# Nanobody design review: excinuclease ABC subunit C

The target was excinuclease ABC subunit C from Sphingomonadales, possibly a single domain of it.

Target sequence: MRGGWTYIMTNKPRGVLYVGVTSSLHARVDQHRRGVGSDFCRQYNLRRLVLVERHDHITEAIAREKAIKAWKREWKIRLIEEANPEWRDLFDLTV

Starting nanobody, numbered sequentially along the chain: DVQLQASGGGSVQAGGSLRLSCVASQNISTFLFMGWYRQVPGSQRERVALILTNVIFYAGSVEGRFTISRDNAKNSIYLQMNNLKPEDSAVYYCRAGRSTDYWGQGTQVTVSS

Co-folded model of the target and the binder:
Amino acid sequence: MRGGWTYIMTNKPRGVLYVGVTSSLHARVDQHRRGVGSDFCRQYNLRRLVLVERHDHITEAIAREKAIKAWKREWKIRLIEEANPEWRDLFDLTV
Amino acid sequence: DVQLQASGGGSVQAGGSLRLSCVASQNISTFLFMGWYRQVPGSQRERVALILTNVIFYAGSVEGRFTISRDNAKNSIYLQMNNLKPEDSAVYYCRAGRSTDYWGQGTQVTVSS
């Protein structure tokens, strides 16, 4: 509630990327996975959570989300692969 | 193949503290995640604390009382447990890995009133 999460969803390794921000990570990603989150995630079937960042304040998470959205695709992929080179779905670890 | 050895459990009075340790047989600096889970007989294991890359998760019931940390030089993961309550009594398991998940054998924590 006081903090925030910046995260990235995809459909497959090096696939379509969705950058999001939320105050409730598990609940929001679950919505995306069930097709009732964002229209973009539903349209491209983005069910795999591949990057998670926590910020102490939601405004920091929003600023980070906006910054990452503006990055070149190659920079987003590098960010993901530095922490999660196998593009493992992280959703079950967030429970 | 990674082996995890958990230790540091024991008996303590309510309000006391314990520090759990988990030593890995391989370098933990490349792990995707490492964490602590607990289980009472007849229940499912529940997540207590997890380091996922640079992000830390805590169960709500332990937030503010427990602190997870790691020491890459010692290949060790720790759980500092303060202000312990009888409901914290359980077998505590460390879990860690990258593409494959590994579990320690567990260490018993017993908190008496």
């Amino acid at each position: 509630m006081r903090g925030g999460w910046t995260y990235i969803m995809t459909n497959k390794p090096r696939g379509v990327l969705y950058v999001g921000v939320t105050s409730s990570l598990h609940a929001r990603v679950d919505q995306h996975r069930r097709g009732v989150g964002s229209d973009f995630c539903r349209q491209y079937n983005l069910r795999r959570l591949v990057l998670v960042e926590r910020h102490d304040h939601i405004t920091e998470a929003i600023a980070r989300e906006k910054a990452i959205k503006a990055w070149k695709r190659e920079w987003k992929i590098r960010l993901i692969e530095e922490a999660n080179p196998e593009w493992r779905d992280l959703f079950d670890l967030t429970v | 193949d990674v082996q995890l050895q958990a230790s540091g459990g024991g008996s303590v009075q309510a309000g006391g503290s314990l520090r759990l340790s988990c030593v890995a047989s391989q370098n933990i600096s490349t792990f995707l995640f490492m964490g602590w889970y607990r289980q009472v007989p007849g229940s499912q294991r529940e997540r207590v604390a997890l380091i996922l890359t640079n992000v830390i998760f805590y169960a709500g019931s332990v937030e503010g009382r427990f602190t997870i940390s790691r020491d890459n030089a010692k290949n060790s993961i720790y759980l500092q447990m303060n202000n312990l309550k009888p409901e914290d009594s359980a077998v505590y398991y460390c879990r860690a890995g990258r593409s494959t998940d590994y579990w320690g054998q567990g260490t018993q924590v017993t908190v008496s009133s």

All structures and binding outcomes here were predicted by computation, not measured.

## Trial 1: V55→L/D101→Y

V55→L/D101→Y, applied to the starting design, yielded a looser predicted binder and was dropped. The binder's V55, in CDR2, had rested against target W5, V52, E53 and R54, while D101 in CDR3 had formed a salt bridge with target R88. The variant could not be placed reliably on the target. Tyrosine lacks the charge for that bridge, and leucine may have crowded its site, but the two effects were not separated.

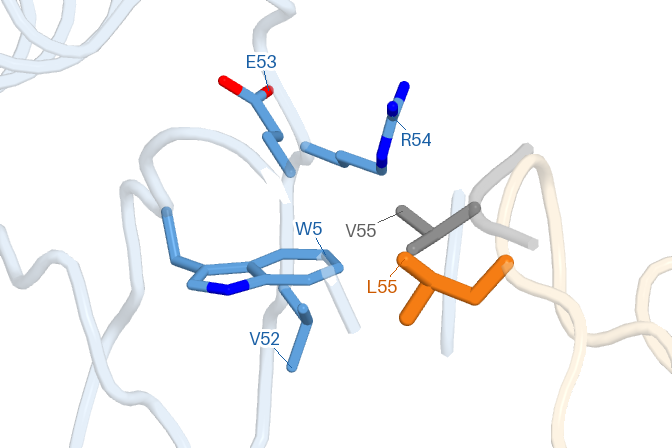
V55→L beside target W5, V52, E53 and R54, with the old side chain gray, the new one orange and target residues blue. Here and below, any dashes link polar atoms that lie close in one sampled model; a bond that most other predictions lack is treated as absent in the text.

## Trial 2: F33→L

The complex bearing F33→L was predicted to be looser than that of the starting design, which remained the current lead. In CDR1, the F33 ring had lain against target L93. With leucine there, no dependable binding geometry emerged. Both side chains are hydrophobic, so the size or flat shape of the ring probably mattered.

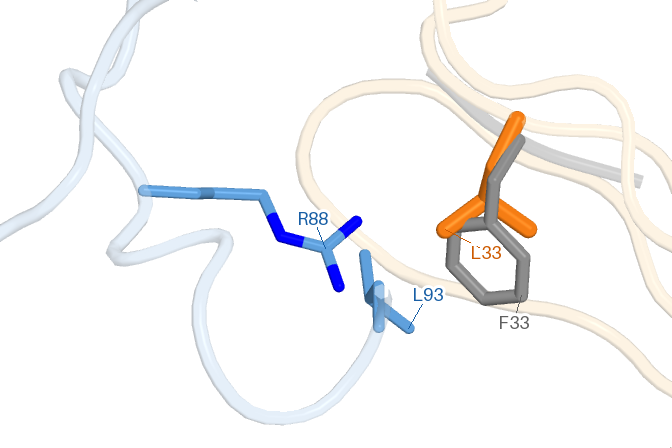
F33→L near target R88 and L93.

## Trial 3: T53→F

In the T53→F variant, predicted recognition of the target was about the same, and the edit was not kept. Threonine at this CDR2 position touched target A83, and so did phenylalanine. The much larger ring found no additional partner, suggesting that hydrophobic bulk alone was of little use here.

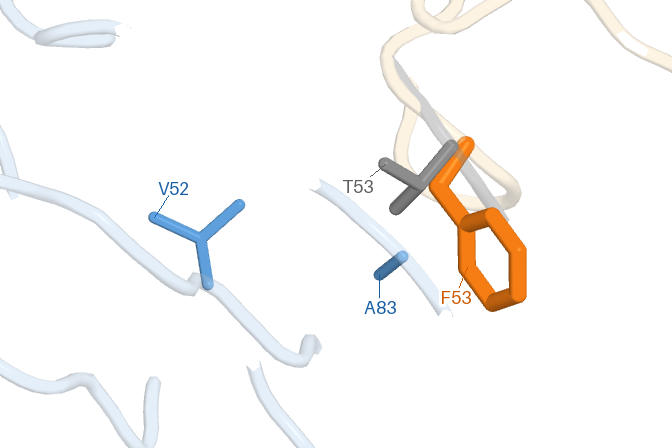
T53→F with target V52 and A83.

## Trial 4: F57→V/R98→N

The F57→V/R98→N variant was one to drop: it was predicted to bind worse. F57 in CDR2 had contacted target W5, L25 and T94. R98 in CDR3 had leaned on target P85 and made a backbone hydrogen bond to target R88. Both replacements were shorter and may have fallen short of those surfaces, but the modelled complex was too uncertain to show this, and neither edit could be blamed individually.

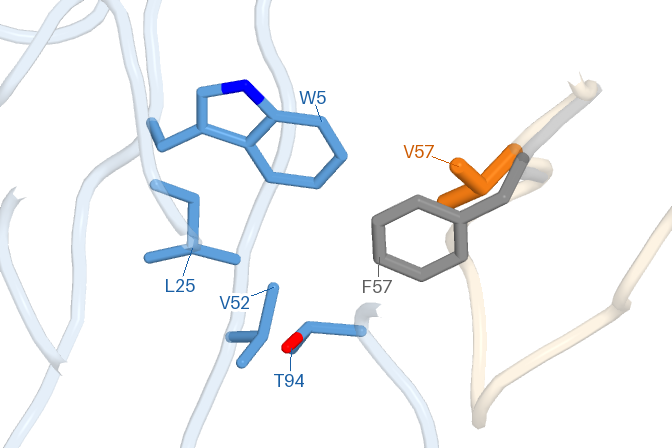
F57→V among target W5, L25, V52 and T94.

## Trial 5: F33→L/L52→M

With F33→L/L52→M in place, predicted binding fell, and the starting design stayed the current lead. The binder's F33 and its CDR2 residue L52 had shared target L93, with L52 also reaching target L90. The variant gave no trustworthy picture of its contacts. F33→L had already been unfavorable alone, so the flexible methionine evidently failed to rescue it, though its own effect remained unknown.

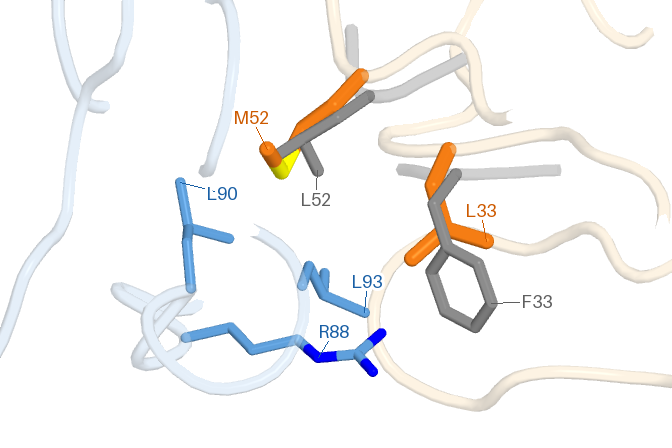
F33→L/L52→M alongside target R88, L90 and L93.

## Trial 6: D101→L

Once D101→L was engineered into the binder, the target was expected to find it a looser partner, and the edit was discarded. Leucine removed the carboxylate that had paired with target R88, and the binder no longer settled into a clear position. The binder's R95 also lay near R88, so D101 may have both attracted the target arginine and eased the repulsion between the two positive charges.

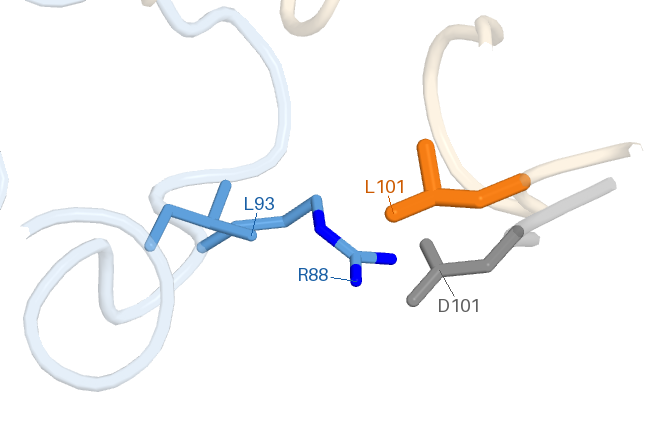
D101→L near target R88 and L93.

## Trial 7: L32→I/T53→L

Applying L32→I/T53→L yielded a tighter predicted binder, which became the current lead. Where T53 had touched only target A83, L53 reached target L51, V52, A83 and L90. In CDR1, I32 kept the contacts with target N84 and R88 but gave up L90. The binder's framework residue R47 also lost its hydrogen bond to the backbone of target T94.

Leucine seemed to fit a hydrophobic patch that the rigid phenylalanine ring had not engaged. That was a plausible source of the gain, although this paired trial could not establish it.

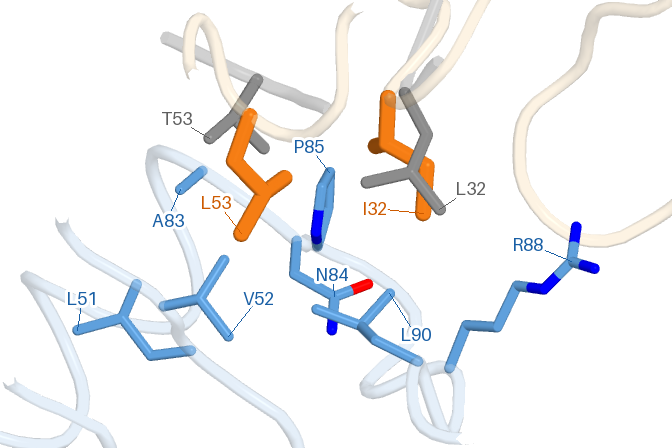
L32→I/T53→L with target L51, V52, A83, N84, R88 and L90.

## Trial 8: N54→K

The complex bearing N54→K was predicted to be tighter than that of the current lead, so K54 was carried forward with I32 and L53. Neither asparagine nor lysine at this CDR2 position held a steady contact with the target. The edit added a positive charge, but the contacts did not explain the improvement.

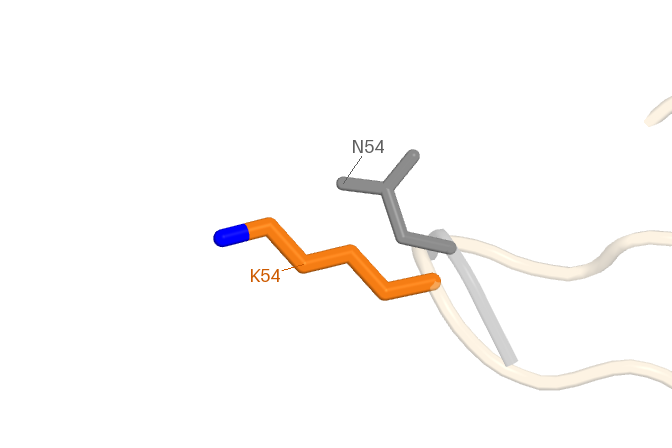
N54→K, with no target residue close enough to be drawn.

## Trial 9: L53→T

In the L53→T variant, modelled recognition of the target was poorer, and leucine was retained. Restoring threonine left only the contact with target A83, without those to target L51 and L90. This reversal isolated binder position 53 and supported the reading of trial 7: a short, partly polar side chain apparently could not cover the patch as leucine did.

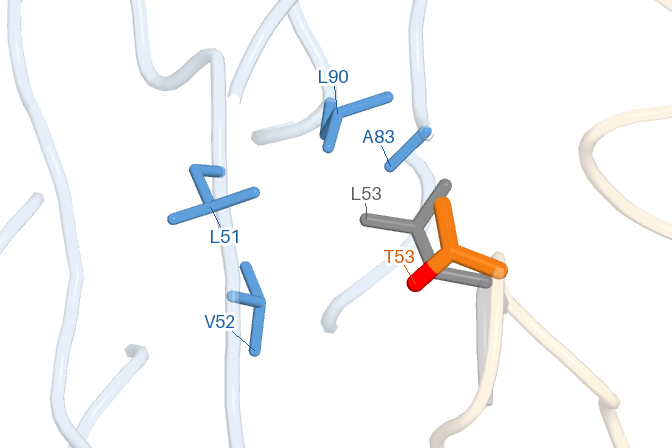
L53→T facing target L51, V52, A83 and L90.

## Trial 10: F33→I/D101→A

The F33→I/D101→A variant was a clear drop, predicted to bind far worse. In the current lead, F33 touched target R88 and L93, and D101 formed its salt bridge with the same arginine. No reliable arrangement was found for the variant. Removing both the ring and the charge probably stripped R88 of two partners at once, consistent with the earlier single edits at these positions.

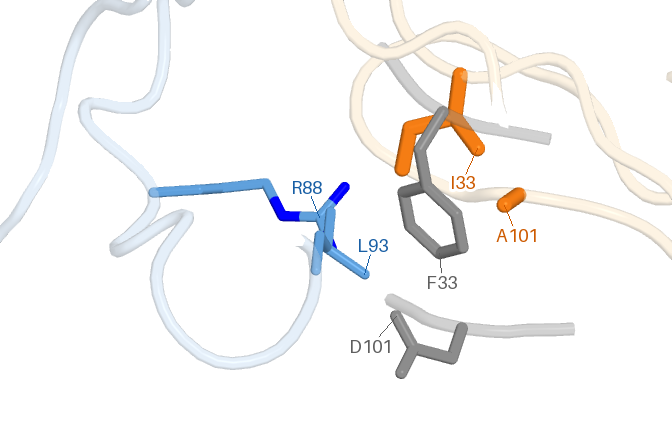
F33→I/D101→A beside target R88 and L93.

## Trial 11: L50→F

With L50→F in place, computed binding fell sharply, and the edit was rejected. L50 in CDR2 had sat against target L93, whereas the larger phenylalanine only grazed it. The binder's F33 also lost its contact with target R88. The ring may have fitted poorly in the space leucine occupied and disturbed the neighboring packing.

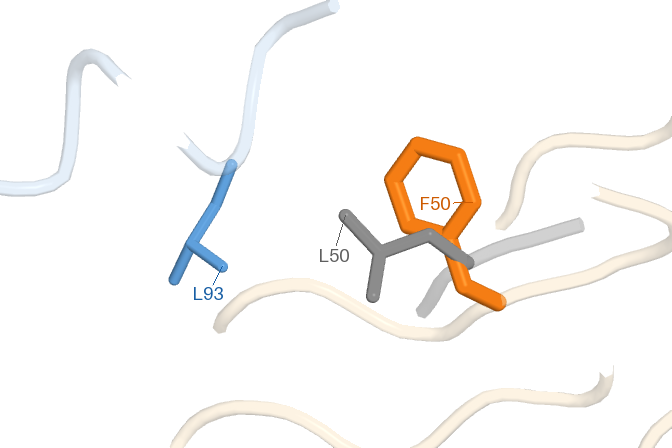
L50→F next to target L93.

## Trial 12: V55→A/F57→M

Once V55→A/F57→M was built in, the target was expected to find the binder a far tighter partner, and this variant became the current lead. A55 kept valine's contact with target W5 but not those with target E53 and R54. M57 touched target W5 and T94, where F57 in the preceding lead had touched only W5. The binder's R47 stopped packing against target V95.

A small residue paired with a flexible one may have let CDR2 settle more comfortably around the tryptophan. The contact changes alone did not account for so large a gain, and neither edit was tested separately.

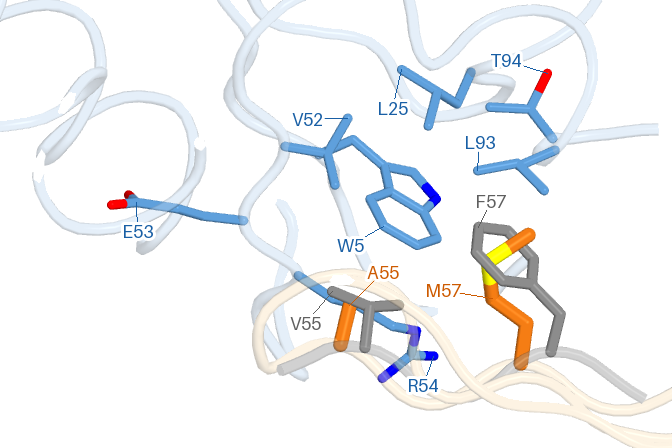
V55→A/F57→M with target W5, E53, R54 and T94.

## Trial 13: I32→L/F33→Y

I32→L/F33→Y, applied to the current lead, yielded a looser predicted binder and was set aside. L32 regained target L90 while keeping N84 and R88, and Y33 met target L93 as phenylalanine had. Elsewhere, the binder's R98 no longer rested on target E86. That loss, or the cost of putting a hydroxyl in a hydrophobic site, might explain the result. The extra contact at binder position 32 did not prevent it.

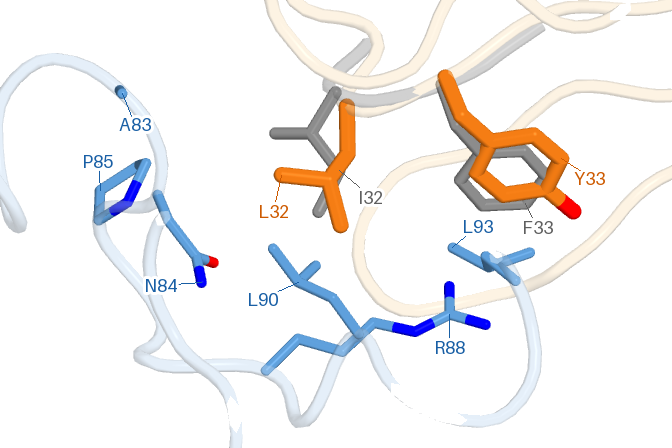
I32→L/F33→Y near target N84, R88, L90 and L93.

## Trial 14: F33→L/L53→P

The complex bearing F33→L/L53→P was modelled as looser, so the current lead stood. L33 still touched target L93, but P53 kept only target A83, losing L51, V52 and L90. The binder's L52 also came away from target L93, and A55 from target W5. Meanwhile, the binder's K54 gained a contact with target E53 and a backbone-to-backbone hydrogen bond with target R54.

Proline restricts the backbone and may have reshaped CDR2 at the expense of its hydrophobic contacts. F33→L, unfavorable by itself earlier, could also have contributed.

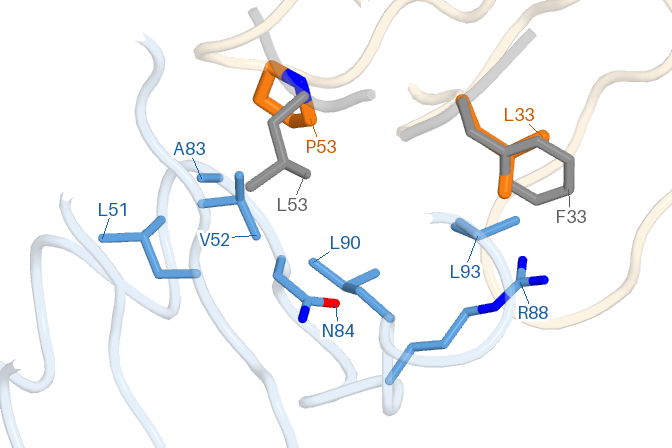
F33→L/L53→P among target L51, V52, A83, L90 and L93.

## Trial 15: I56→N

In the I56→N variant, predicted recognition was essentially unchanged, and the current lead kept isoleucine. Both side chains at this CDR2 position only brushed target R54. Tolerance of a swap from hydrophobic to polar suggested that the position contributed little to the interface.

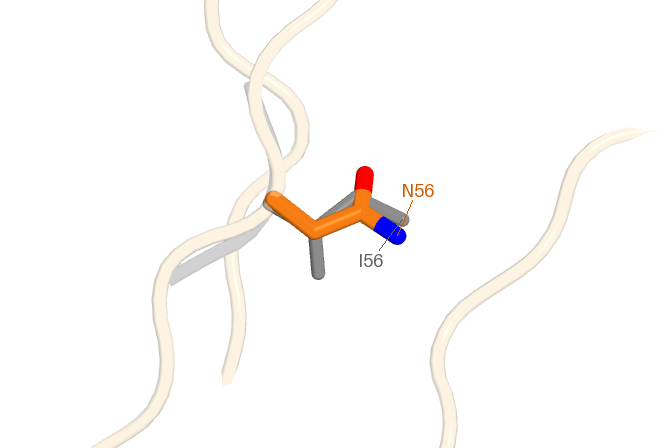
I56→N, with no target residue near enough to be shown.

## Trial 16: I32→V/L53→V

The I32→V/L53→V variant was dropped, with far worse predicted binding. V32 held on to target N84 but lost R88, and V53 touched only target A83. The binder's R98 also lost both its packing and its salt bridge with target E86. Each edit removed just one carbon and stayed hydrophobic, which pointed to reach and shape as the problem, though the share of each was unresolved.

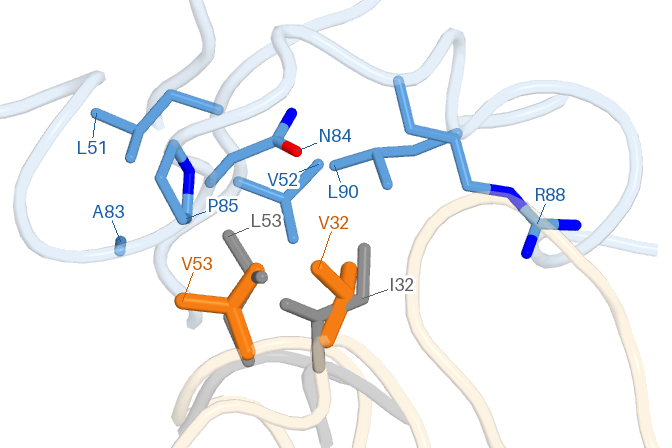
I32→V/L53→V with target L51, V52, A83, N84, R88 and L90.

## Final design: L32→I/T53→L/N54→K/V55→A/F57→M

The best design was the lead from trial 12, which also carried the edits of trials 7 and 8. It was predicted to bind far better than the starting nanobody, and its interface was modelled with confidence.

Final sequence: DVQLQASGGGSVQAGGSLRLSCVASQNISTFIFMGWYRQVPGSQRERVALILLKAIMYAGSVEGRFTISRDNAKNSIYLQMNNLKPEDSAVYYCRAGRSTDYWGQGTQVTVSS

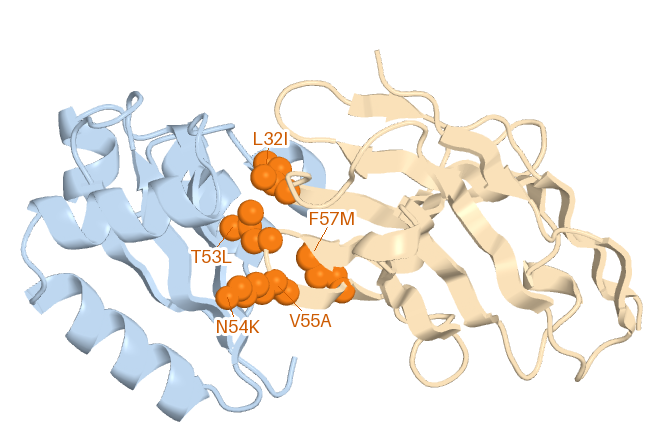
The whole final complex, with the target pale blue, the binder pale orange and the side chains that differ from the start as orange spheres.

## What the predictions favored

The predictions favored closely fitted hydrophobic side chains. At binder position 53, leucine spanned target L51, V52, A83 and L90, while threonine, phenylalanine, proline and valine reached only A83. The binder's F33, L50 and L52 gathered around target L93, and I32 lay against target N84 and R88. At target W5, the preferred pair was a small A55 with a flexible M57. Lysine was favored at binder position 54 without an evident contact, and position 56 tolerated a polar residue.

Polar contacts completed the interface. The binder's acidic D101 paired with target R88, while R98 formed a salt bridge and S99 a hydrogen bond with target E86. Framework R47 hydrogen-bonded to the backbone of target L93, T94 and V95, although neither it nor S99 was varied.

The predictions argued against removing the binder's charge at 101, replacing F33, putting phenylalanine at 50 or shortening L53. Valine at 32 or 57, proline at 53, leucine at 55 and asparagine at 98 also warranted caution, though each was seen only in an unfavorable pair.